# An antibody Fv against a Kunitz-type inhibitor from Galleria mellonella

The site on the Kunitz-type serine protease inhibitor LmKTT-1c-like posed a problem of mixed chemistry: exposed arginines lay among hydrophobic side chains and open loop backbone. A binder had to accommodate charge, cover nonpolar surface and satisfy hydrogen bonds all at once. Every structure and binding effect here was computed, not measured.

Target sequence: MYKLIVLMAFLFLHATACDDDDEDDDEPDICNLRLDVGSGSESITRYGFIGSRGCIPFTYKGNGGNANNFSTRSACHRFCIY

Starting Fv: VH: QVQLQESGPGLVKPSETLSLTCTVSGGSISTEWEWVGWIRQPPGKGLEWIGSIDYSGSTSYNPSLKSRVTISVDTSKNQFSLKMNSMTAADTAVYYCAREELLVDEEKGHVTPNLFVYWGQGTLVTVSS VL: QSALTQPPSVSGAPGQRVAISCTGSSASISEDEDVHWYQQLPRTAPKLLIYGNNERHSGVPDRFSGSQSGTSASLVITGLQPEDEADYFCQSHDDSLDADVFGTGTKVTVL

The predicted pose of the binder on its target:
Amino acid sequence: MYKLIVLMAFLFLHATACDDDDEDDDEPDICNLRLDVGSGSESITRYGFIGSRGCIPFTYKGNGGNANNFSTRSACHRFCIY
Amino acid sequence: QVQLQESGPGLVKPSETLSLTCTVSGGSISTEWEWVGWIRQPPGKGLEWIGSIDYSGSTSYNPSLKSRVTISVDTSKNQFSLKMNSMTAADTAVYYCAREELLVDEEKGHVTPNLFVYWGQGTLVTVSS
Amino acid sequence: QSALTQPPSVSGAPGQRVAISCTGSSASISEDEDVHWYQQLPRTAPKLLIYGNNERHSGVPDRFSGSQSGTSASLVITGLQPEDEADYFCQSHDDSLDADVFGTGTKVTVL
């Protein structure tokens, strides 16, 4: 009885700690993604984060790409810098 | 067509401060994003990045030089300046300014940063002992 | 001090192939940190040749090619021409230093 209760508490603590760590560690590393121009024929100014240069403009083609792609420099700054 | 030209004294005394200016002219200059880098090359040796600055005044510096380097911009004159304190004979070099560009990797669709595409002709700075 | 390492010199006869290595660390050359190449003719500023490991810049002949594997990169010149005699530098961004770094440079001599 006593040993089983301690074992269950230990397993429960590990599961909750792993879940918290996993959720925090699993948060998207959007600001570390390479800037991707996507596909299509559009010429849209977007902003993405480069660690060495901050939030920079690039020309996005309109389709696809990734989440390191913001409509304004301010949005990029708020997400990746601040 | 965008052109860059370095200007400043060719001779600096030991322990004094180097002050150089890079004037950007020709073509259209985007105010959305423009990074200018300063790079130096000792005679007969390799290239060393000093630092870079954008039109808003944001800077990135070579950690080995950061304690004695200041890079600034005067947007009204389209000029970028380099100041380097405590010059020694080891700082004798050709000093370049270069405009950075973003190019696309055609295979991967990735934007490639940190590229020095347009260079000034360079100016030799000699530190006399 | 975190220069990328290149051989000091390589040479070849016209029409031959030469290769220039560029060796860094996992912080400076990796799947996430590309290598770029510059040509510097005597008494001139450097000129971009290759970016993103293997993309030729506008106007660069297809006899120039680049590649990257592990912590090393290579610039290859085939069909060597007398005008290819120059200094060649690799460049990357070193993520651990948060700094742009250049290679030590390679002089190509055309015999």
């Amino acid at each position: 009885m006593y040993k089983l209760i301690v074992l269950m508490a230990f397993l429960f603590l590990h599961a909750t700690a792993c879940d918290d760590d996993d959720e925090d560690d699993d948060e998207p590393d959007i600001c570390n993604l390479r800037l991707d121009v996507g596909s299509g024929s559009e010429s849209i100014t977007r902003y993405g984060f480069i660690g060495s240069r901050g939030c920079i403009p690039f020309t996005y083609k309109g389709n696809g790409g990734n989440a390191n792609n913001f409509s304004t420099r301010s949005a990029c700054h708020r997400f990746c810098i601040y | 067509q965008v052109q860059l030209q370095e200007s400043g004294p060719g001779l600096v005394k030991p322990s004094e401060t180097l002050s150089l200016t890079c004037t950007v002219s020709g073509g259209s200059i985007s105010t959305e994003w423009e990074w200018v880098g300063w790079i130096r090359q000792p005679p007969g040796k390799g290239l060393e990045w000093i630092g870079s600055i954008d039109y808003s005044g944001s800077t990135s510096y070579n950690p080995s030089l950061k304690s004695r380097v200041t890079i600034s911009v005067d947007t009204s004159k389209n000029q970028f300046s380099l100041k380097m304190n405590s010059m020694t004979a080891a700082d004798t070099a050709v000093y370049y300014c270069a405009r950075e560009e973003l190019l696309v990797d055609e295979e991967k669709g990735h934007v490639t940063p940190n590229l020095f595409v347009y260079w000034g002709q360079g100016t030799l700075v000699t530190v006399s002992s | 001090q975190s220069a990328l390492t290149q051989p000091p010199s390589v040479s070849g006869a016209p029409g031959q192939r030469v290769a220039i290595s560029c060796t860094g660390s996992s912080a400076s050359i990796s799947e996430d940190e590309d290598v770029h190449w510059y040509q510097q003719l005597p008494r001139t500023a450097p000129k971009l040749l290759i970016y993103g490991n293997n993309e030729r810049h506008s106007g660069v002949p297809d006899r120039f090619s680049g590649s990257q594997s592990g912590t090393s990169a290579s610039l290859v010149i085939t069909g060597l021409q007398p005008e290819d005699e120059a200094d060649y530098f690799c460049q990357s961004h070193d993520d651990s230093l948060d700094a742009d770094v250049f290679g030590t440079g390679t002089k190509v001599t055309v015999l």

Heavy chain (HC) and light chain (LC) residues are numbered sequentially along each chain; residues without a chain label belong to the target. Initially, the HC's CDR-H3 loop lay along R34 to V37 and reached I50, while acidic binder residues paired with R34 and R53. Each candidate was built on the current lead, beginning with this Fv, and its mutations were kept only if it became the lead.

## The surroundings of R34 and R53

The first candidate combined P to D at HC position 113, which packed on I50, with D to E at LC position 32, whose backbone hydrogen-bonded to R34. Its predicted association with the target was strongly disfavored relative to the current lead. Both contacts persisted, but a carboxylate now lay against hydrophobic I50, a plausible though unisolated cause.

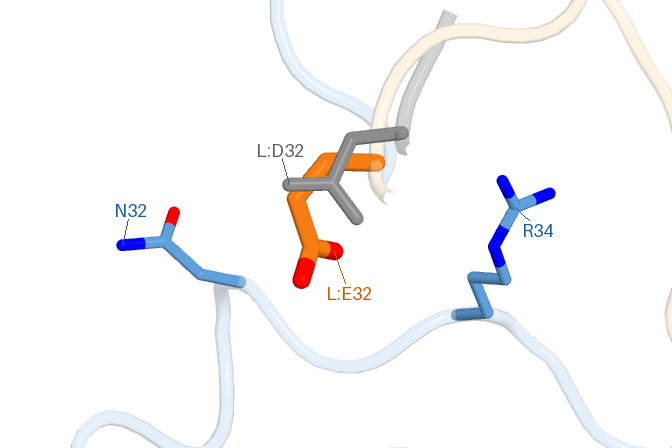
D to E at LC position 32 near N32 and R34, with the old side chain gray, the new one orange and target residues blue. These views use one predicted model apiece and draw its polar contacts as dashes; the text goes by what most predictions agree on, which may be fewer bonds.

Next came D to S at LC position 98, which grazed G51 and S52, and D to A at LC position 100, which formed a salt bridge with R53. Were the binder to take on both, the predicted result would be a large loss of binding. No reliable pose emerged, so the removal of negative charge near R53 was only a possible explanation.

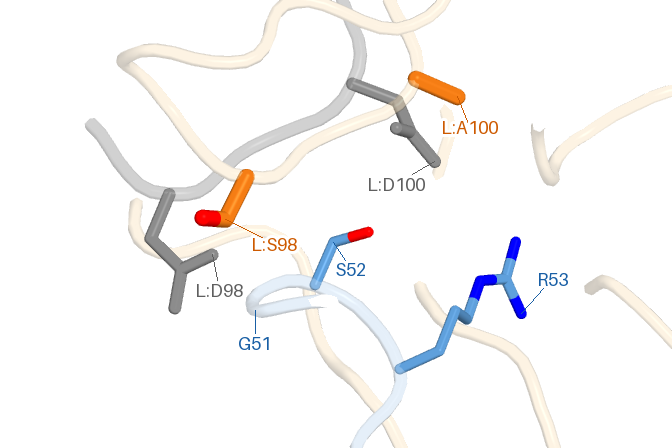
D to S at LC position 98 and D to A at LC position 100, near G51, S52 and R53.

Another candidate carried S to T at HC position 52, G to N at HC position 109, D to H at LC position 34 and D to I at LC position 98. The old residues, respectively, hydrogen-bonded to R53, paired backbones with V37, formed a salt bridge with R34 and brushed G51 and S52. Honestly, this mutant looked like a step backward in the predictions. HC N109 kept the backbone pairing, but the hydrogen bond and salt bridge gave way to nonspecific contact, which may have outweighed added packing on V37 and I56.

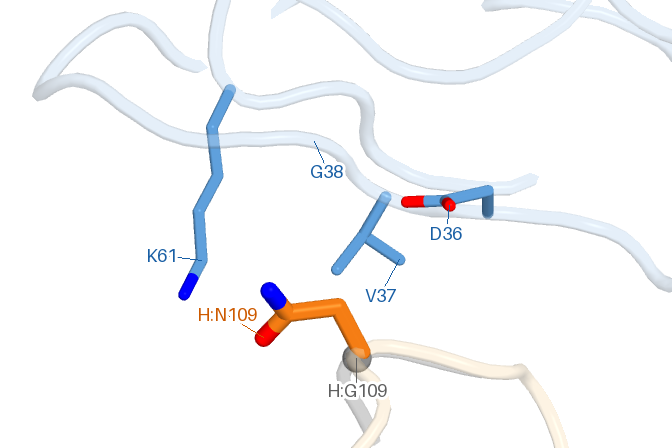
G to N at HC position 109, with D36, V37, G38 and K61.

## The R34 to V37 loop and its flanks

The mutation H to Y at HC position 110 altered a ring that packed on R34 and D36. For this binder, predicted association was favored over the current lead, which it replaced. Tyrosine touched the same residues, so its larger ring probably covered them better.

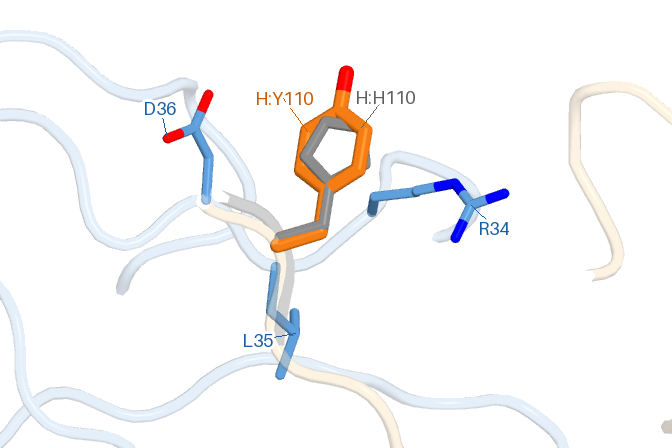
H to Y at HC position 110, beside R34, L35 and D36.

That ring was varied by Y to F at HC position 110, together with D to G at LC position 98, on the fringe of G51 and S52. With both, the model expected essentially no change in binding. Phenylalanine still packed on R34 and D36, while LC G98 made no lasting contact, suggesting that the hydroxyl and the peripheral aspartate were both dispensable.

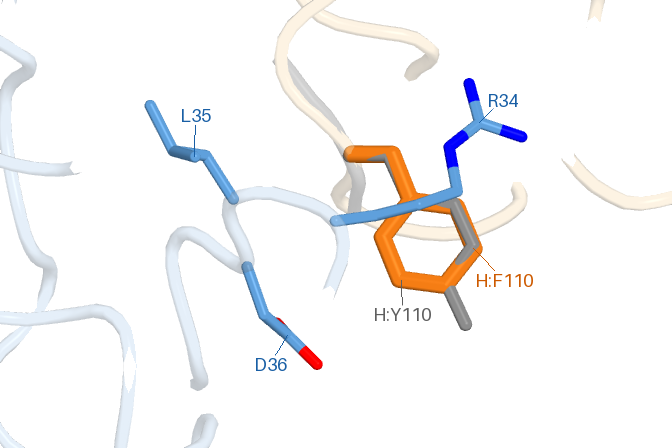
Y to F at HC position 110, beside R34, L35 and D36.

V to K at HC position 104, which packed on V37, was paired with D to Y at LC position 32, by then only skimming R34. The modelled mutant looked like a long step backward. The lysine sat near K61, where like charges probably repelled, and the tyrosine packed on N32. The pose shifted, gaining contacts around S52 and R53 but losing others at P57, F58 and R73.

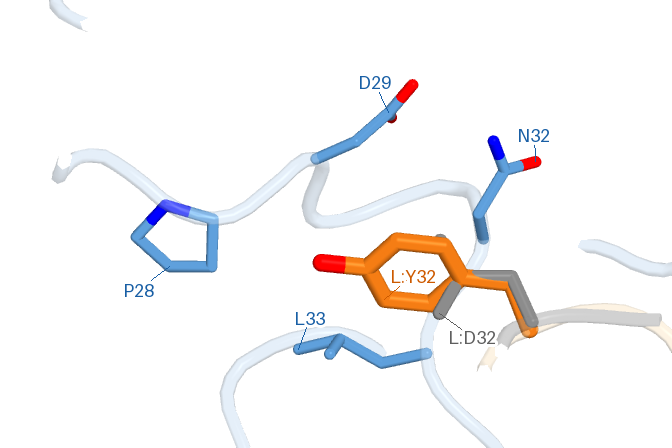
D to Y at LC position 32 near P28, D29, N32 and L33, with the old binder overlaid on the new pose.

One candidate joined E to W at HC position 32, S to A at HC position 52, S to G at HC position 60 and E to T at LC position 33. In the lead, HC E32 formed a salt bridge with R73, HC S52 hydrogen-bonded to R53, HC S60 grazed S52 and R53, and LC E33 grazed R34. Predicted association was on par with the current lead. Both polar bonds disappeared, as did the bond from LC E31 to R34, implying that these contacts contributed little.

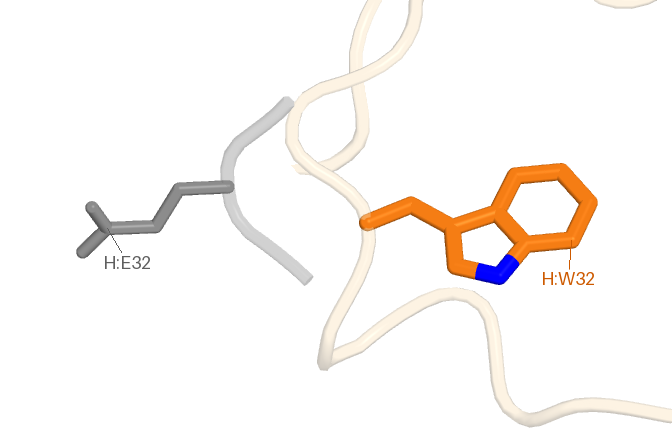
E to W at HC position 32, with the old binder overlaid on the new pose and no target residue near enough to draw.

## The S52 turn and the light-chain rim

N to H at HC position 114, which hydrogen-bonded to S52 and R53, came with H to Y at LC position 93, which packed on S52. Were the binder to adopt both, the predicted result would be improved binding, and this candidate became the lead. HC H114 kept those hydrogen bonds and added packing on R53, while LC Y93 stayed against S52, although HC S52 lost its bond to R53. Fuller coverage of the turn likely helped, but the credit could not be divided.

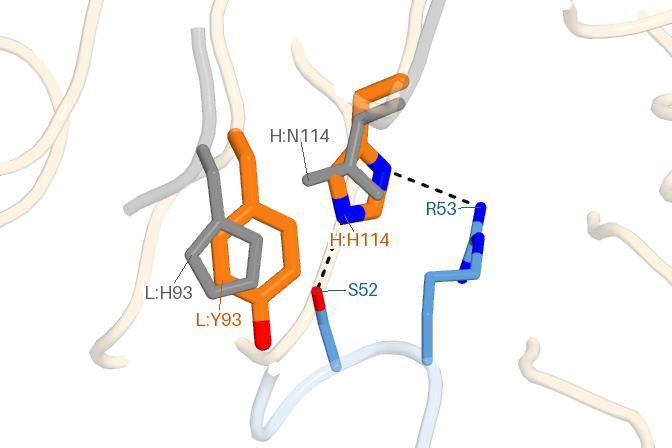
N to H at HC position 114 and H to Y at LC position 93, against S52 and R53.

E to Y at LC position 31 changed a residue whose backbone hydrogen-bonded to R34. Honestly, the prediction looked like a wash. The bond survived, presumably because it did not depend on the side chain.

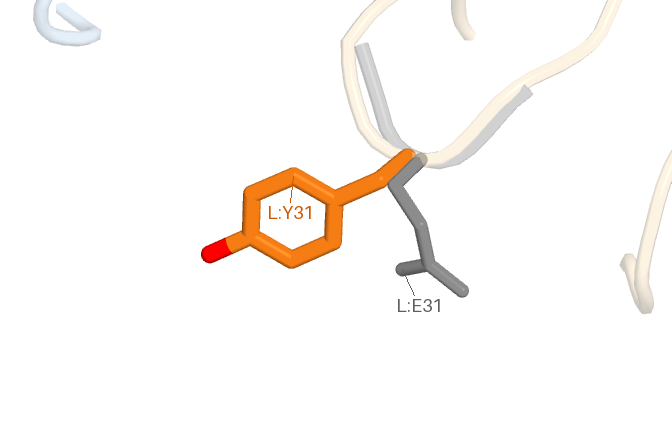
E to Y at LC position 31, with no target residue close enough to draw.

Y to H at HC position 110 and Y to Q at LC position 93 replaced the rings resting on R34 and D36 and on S52, respectively. Computed association was strongly disfavored relative to the current lead. The histidine held only R34, the glutamine lost steady contact, and HC H114 no longer bonded to S52. Despite some new contacts nearby, reduced aromatic coverage was the likely cost.

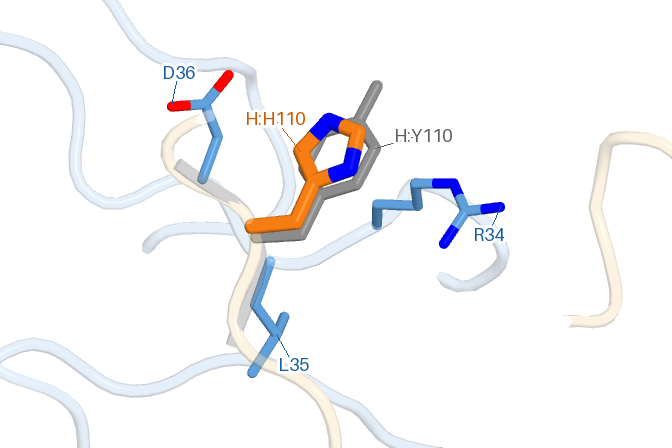
Y to H at HC position 110, beside R34, L35 and D36.

## The I50 patch and the R34 loop

The next candidate carried L to Q at HC position 103, P to V at HC position 113, D to H at LC position 32 and N to S at LC position 54. HC P113 packed on I50 and LC D32 skimmed R34; the other two made no steady contact. The expected result was an improvement in binding, and all four mutations passed into the new lead. Valine stayed on I50, LC H32 packed on R34 and hydrogen-bonded to the N32 backbone, and the HC V111 backbone gained a bond to R34. A closer fit around R34 may explain the gain, which came despite losing the salt bridge from LC D100 to R53.

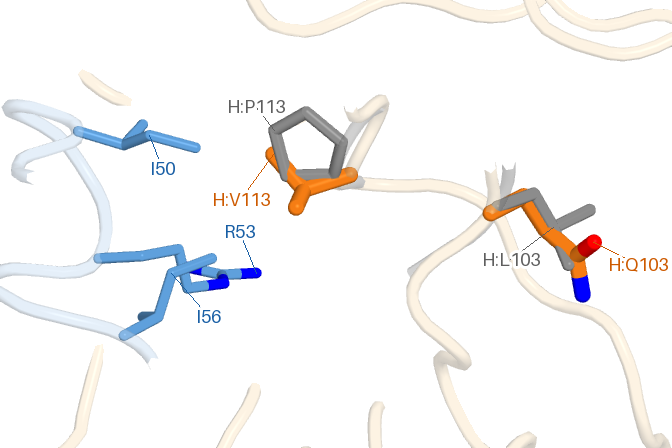
P to V at HC position 113 and L to Q at HC position 103, with I50, R53 and I56.

An HC candidate combined S to L at position 60, L to Y at 102, G to A at 109 and V to R at 113. The old residues, respectively, brushed R53, packed on I56, paired backbones with V37 and packed on I50. This mutant looked like a major step backward in the model. No trustworthy pose was found; crowding at I56 or charge against I50 could only be suspected.

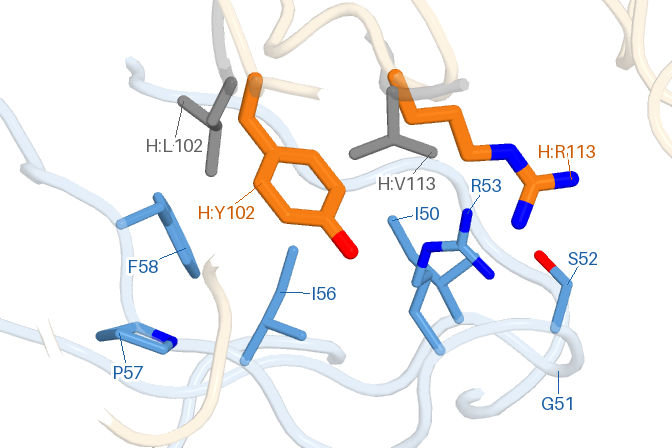
L to Y at HC position 102 and V to R at HC position 113, overlaid on the earlier pose near I50, R53 and I56.

G to L at HC position 109, Y to I at HC position 110 and T to Q at HC position 112 accompanied Y to K at LC position 93. The originals, respectively, bonded to the V37 backbone, covered R34 and D36, grazed R34 and packed on S52. Predicted association was heavily disfavored against the current lead. The V37 pairing and S52 contact held, but isoleucine traded D36 for L35, and backbone bonds to R34 and the R73 salt bridge vanished. Removing both tyrosines again seemed a likely contributor.

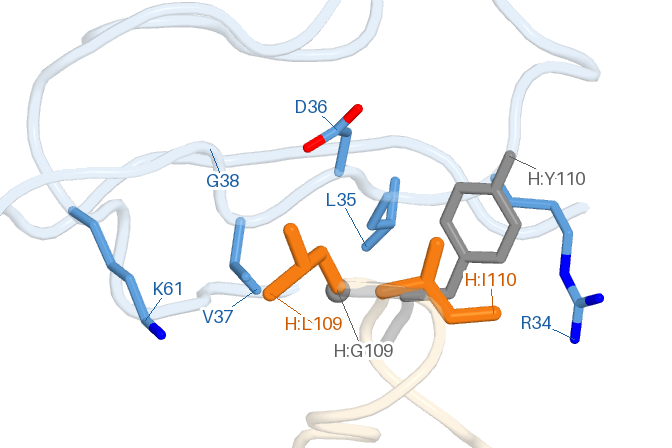
Y to I at HC position 110 and G to L at HC position 109, along R34, L35, D36 and V37.

D to N at LC position 34 neutralized a salt-bridge partner of R34. Were the binder to take this on, the predicted result would be a loss of binding. Asparagine hardly reached R34, and HC V111 lost its bond to that arginine. With side-chain size nearly unchanged, the missing charge was the probable cause.

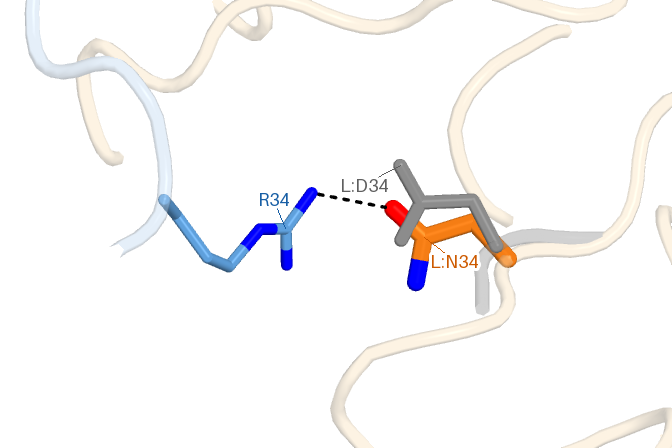
D to N at LC position 34, beside R34.

A stretch of the HC was changed by V to R at position 111, T to I at 112, V to S at 113 and H to L at 114. HC V111 had bonded to R34 and L35 and packed on L35 and F58; the others had grazed R34, covered I50 and bonded to S52 and R53, respectively. Honestly, the modelled mutant looked like a severe step backward. It gave no dependable pose, perhaps because hydrophobic and polar side chains now faced mismatched surfaces.

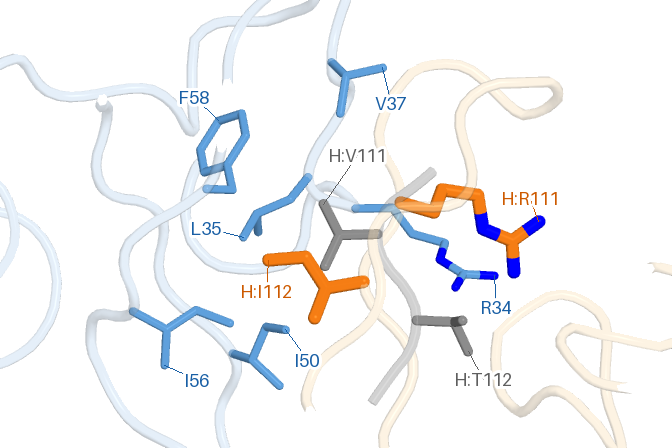
V to R at HC position 111 and T to I at HC position 112, overlaid on the earlier pose near R34, L35 and F58.

V to G at HC position 113 removed the side chain packing on I50. Predicted association was disfavored relative to the current lead. Glycine scarcely touched I50, and CDR-H3 lost contacts at R34, V37 and S52, while HC S52 and HC S60 gained hydrogen bonds. Lost packing and a more flexible loop probably both counted.

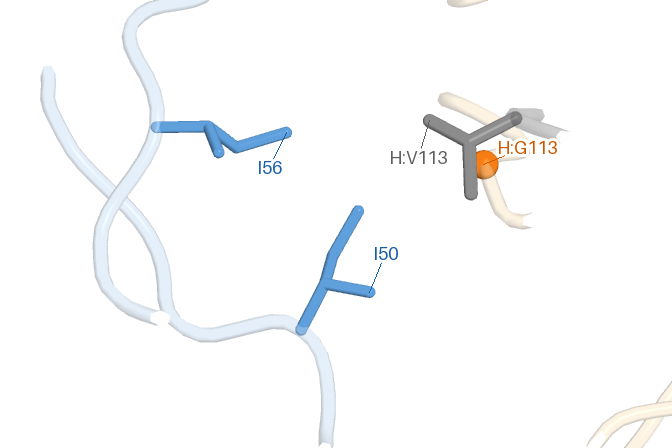
V to G at HC position 113, near I50 and I56.

Y to D at HC position 110 exchanged the ring on R34 and D36 for an acid. The expected result was a large loss of binding. Aspartate formed a salt bridge with R34, but D36 was uncovered, and HC V111, LC E31 and LC H32 lost contacts with R34. The new charge pair apparently could not replace the ring's packing, and nearby D36 may have repelled the acid.

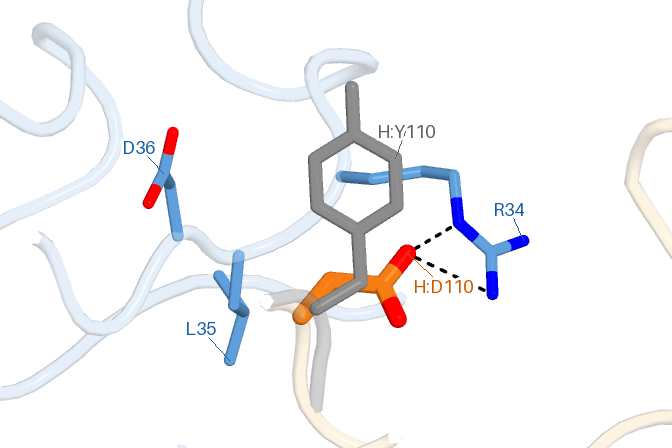
Y to D at HC position 110, beside R34, L35 and D36.

## What this target wants

The best design carried HC Q103, Y110, V113 and H114 with LC H32, S54 and Y93. It had a confidently modelled interface and was predicted to bind far better than the starting Fv.

Final Fv: VH: QVQLQESGPGLVKPSETLSLTCTVSGGSISTEWEWVGWIRQPPGKGLEWIGSIDYSGSTSYNPSLKSRVTISVDTSKNQFSLKMNSMTAADTAVYYCAREELQVDEEKGYVTVHLFVYWGQGTLVTVSS VL: QSALTQPPSVSGAPGQRVAISCTGSSASISEHEDVHWYQQLPRTAPKLLIYGNSERHSGVPDRFSGSQSGTSASLVITGLQPEDEADYFCQSYDDSLDADVFGTGTKVTVL

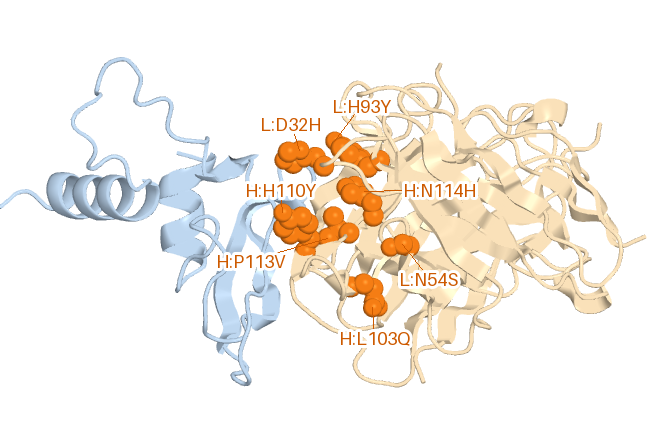
The whole final complex, with the target pale blue, the binder pale orange and side chains changed from the start as orange spheres.

The predictions favored a large aromatic ring at HC position 110 over R34 and D36, an acid at LC position 34 for R34, and a compact nonpolar side chain at HC position 113 on I50. HC H114 with LC Y93 suited S52 and R53, and LC H32 suited the R34 flank, though these were supported only in combinations. Every lead retained backbone pairing from HC G109 and V111 to V37 and L35, hydrophobic packing by HC L102, V104 and V111, and HC W35 and E100 against R53.

HC position 32 and LC position 31 appeared tolerant. The predictions argued against positive charge near K61, charged residues on the hydrophobic patches, glycine opposite I50, and giving up the ring at HC position 110, even for a salt bridge.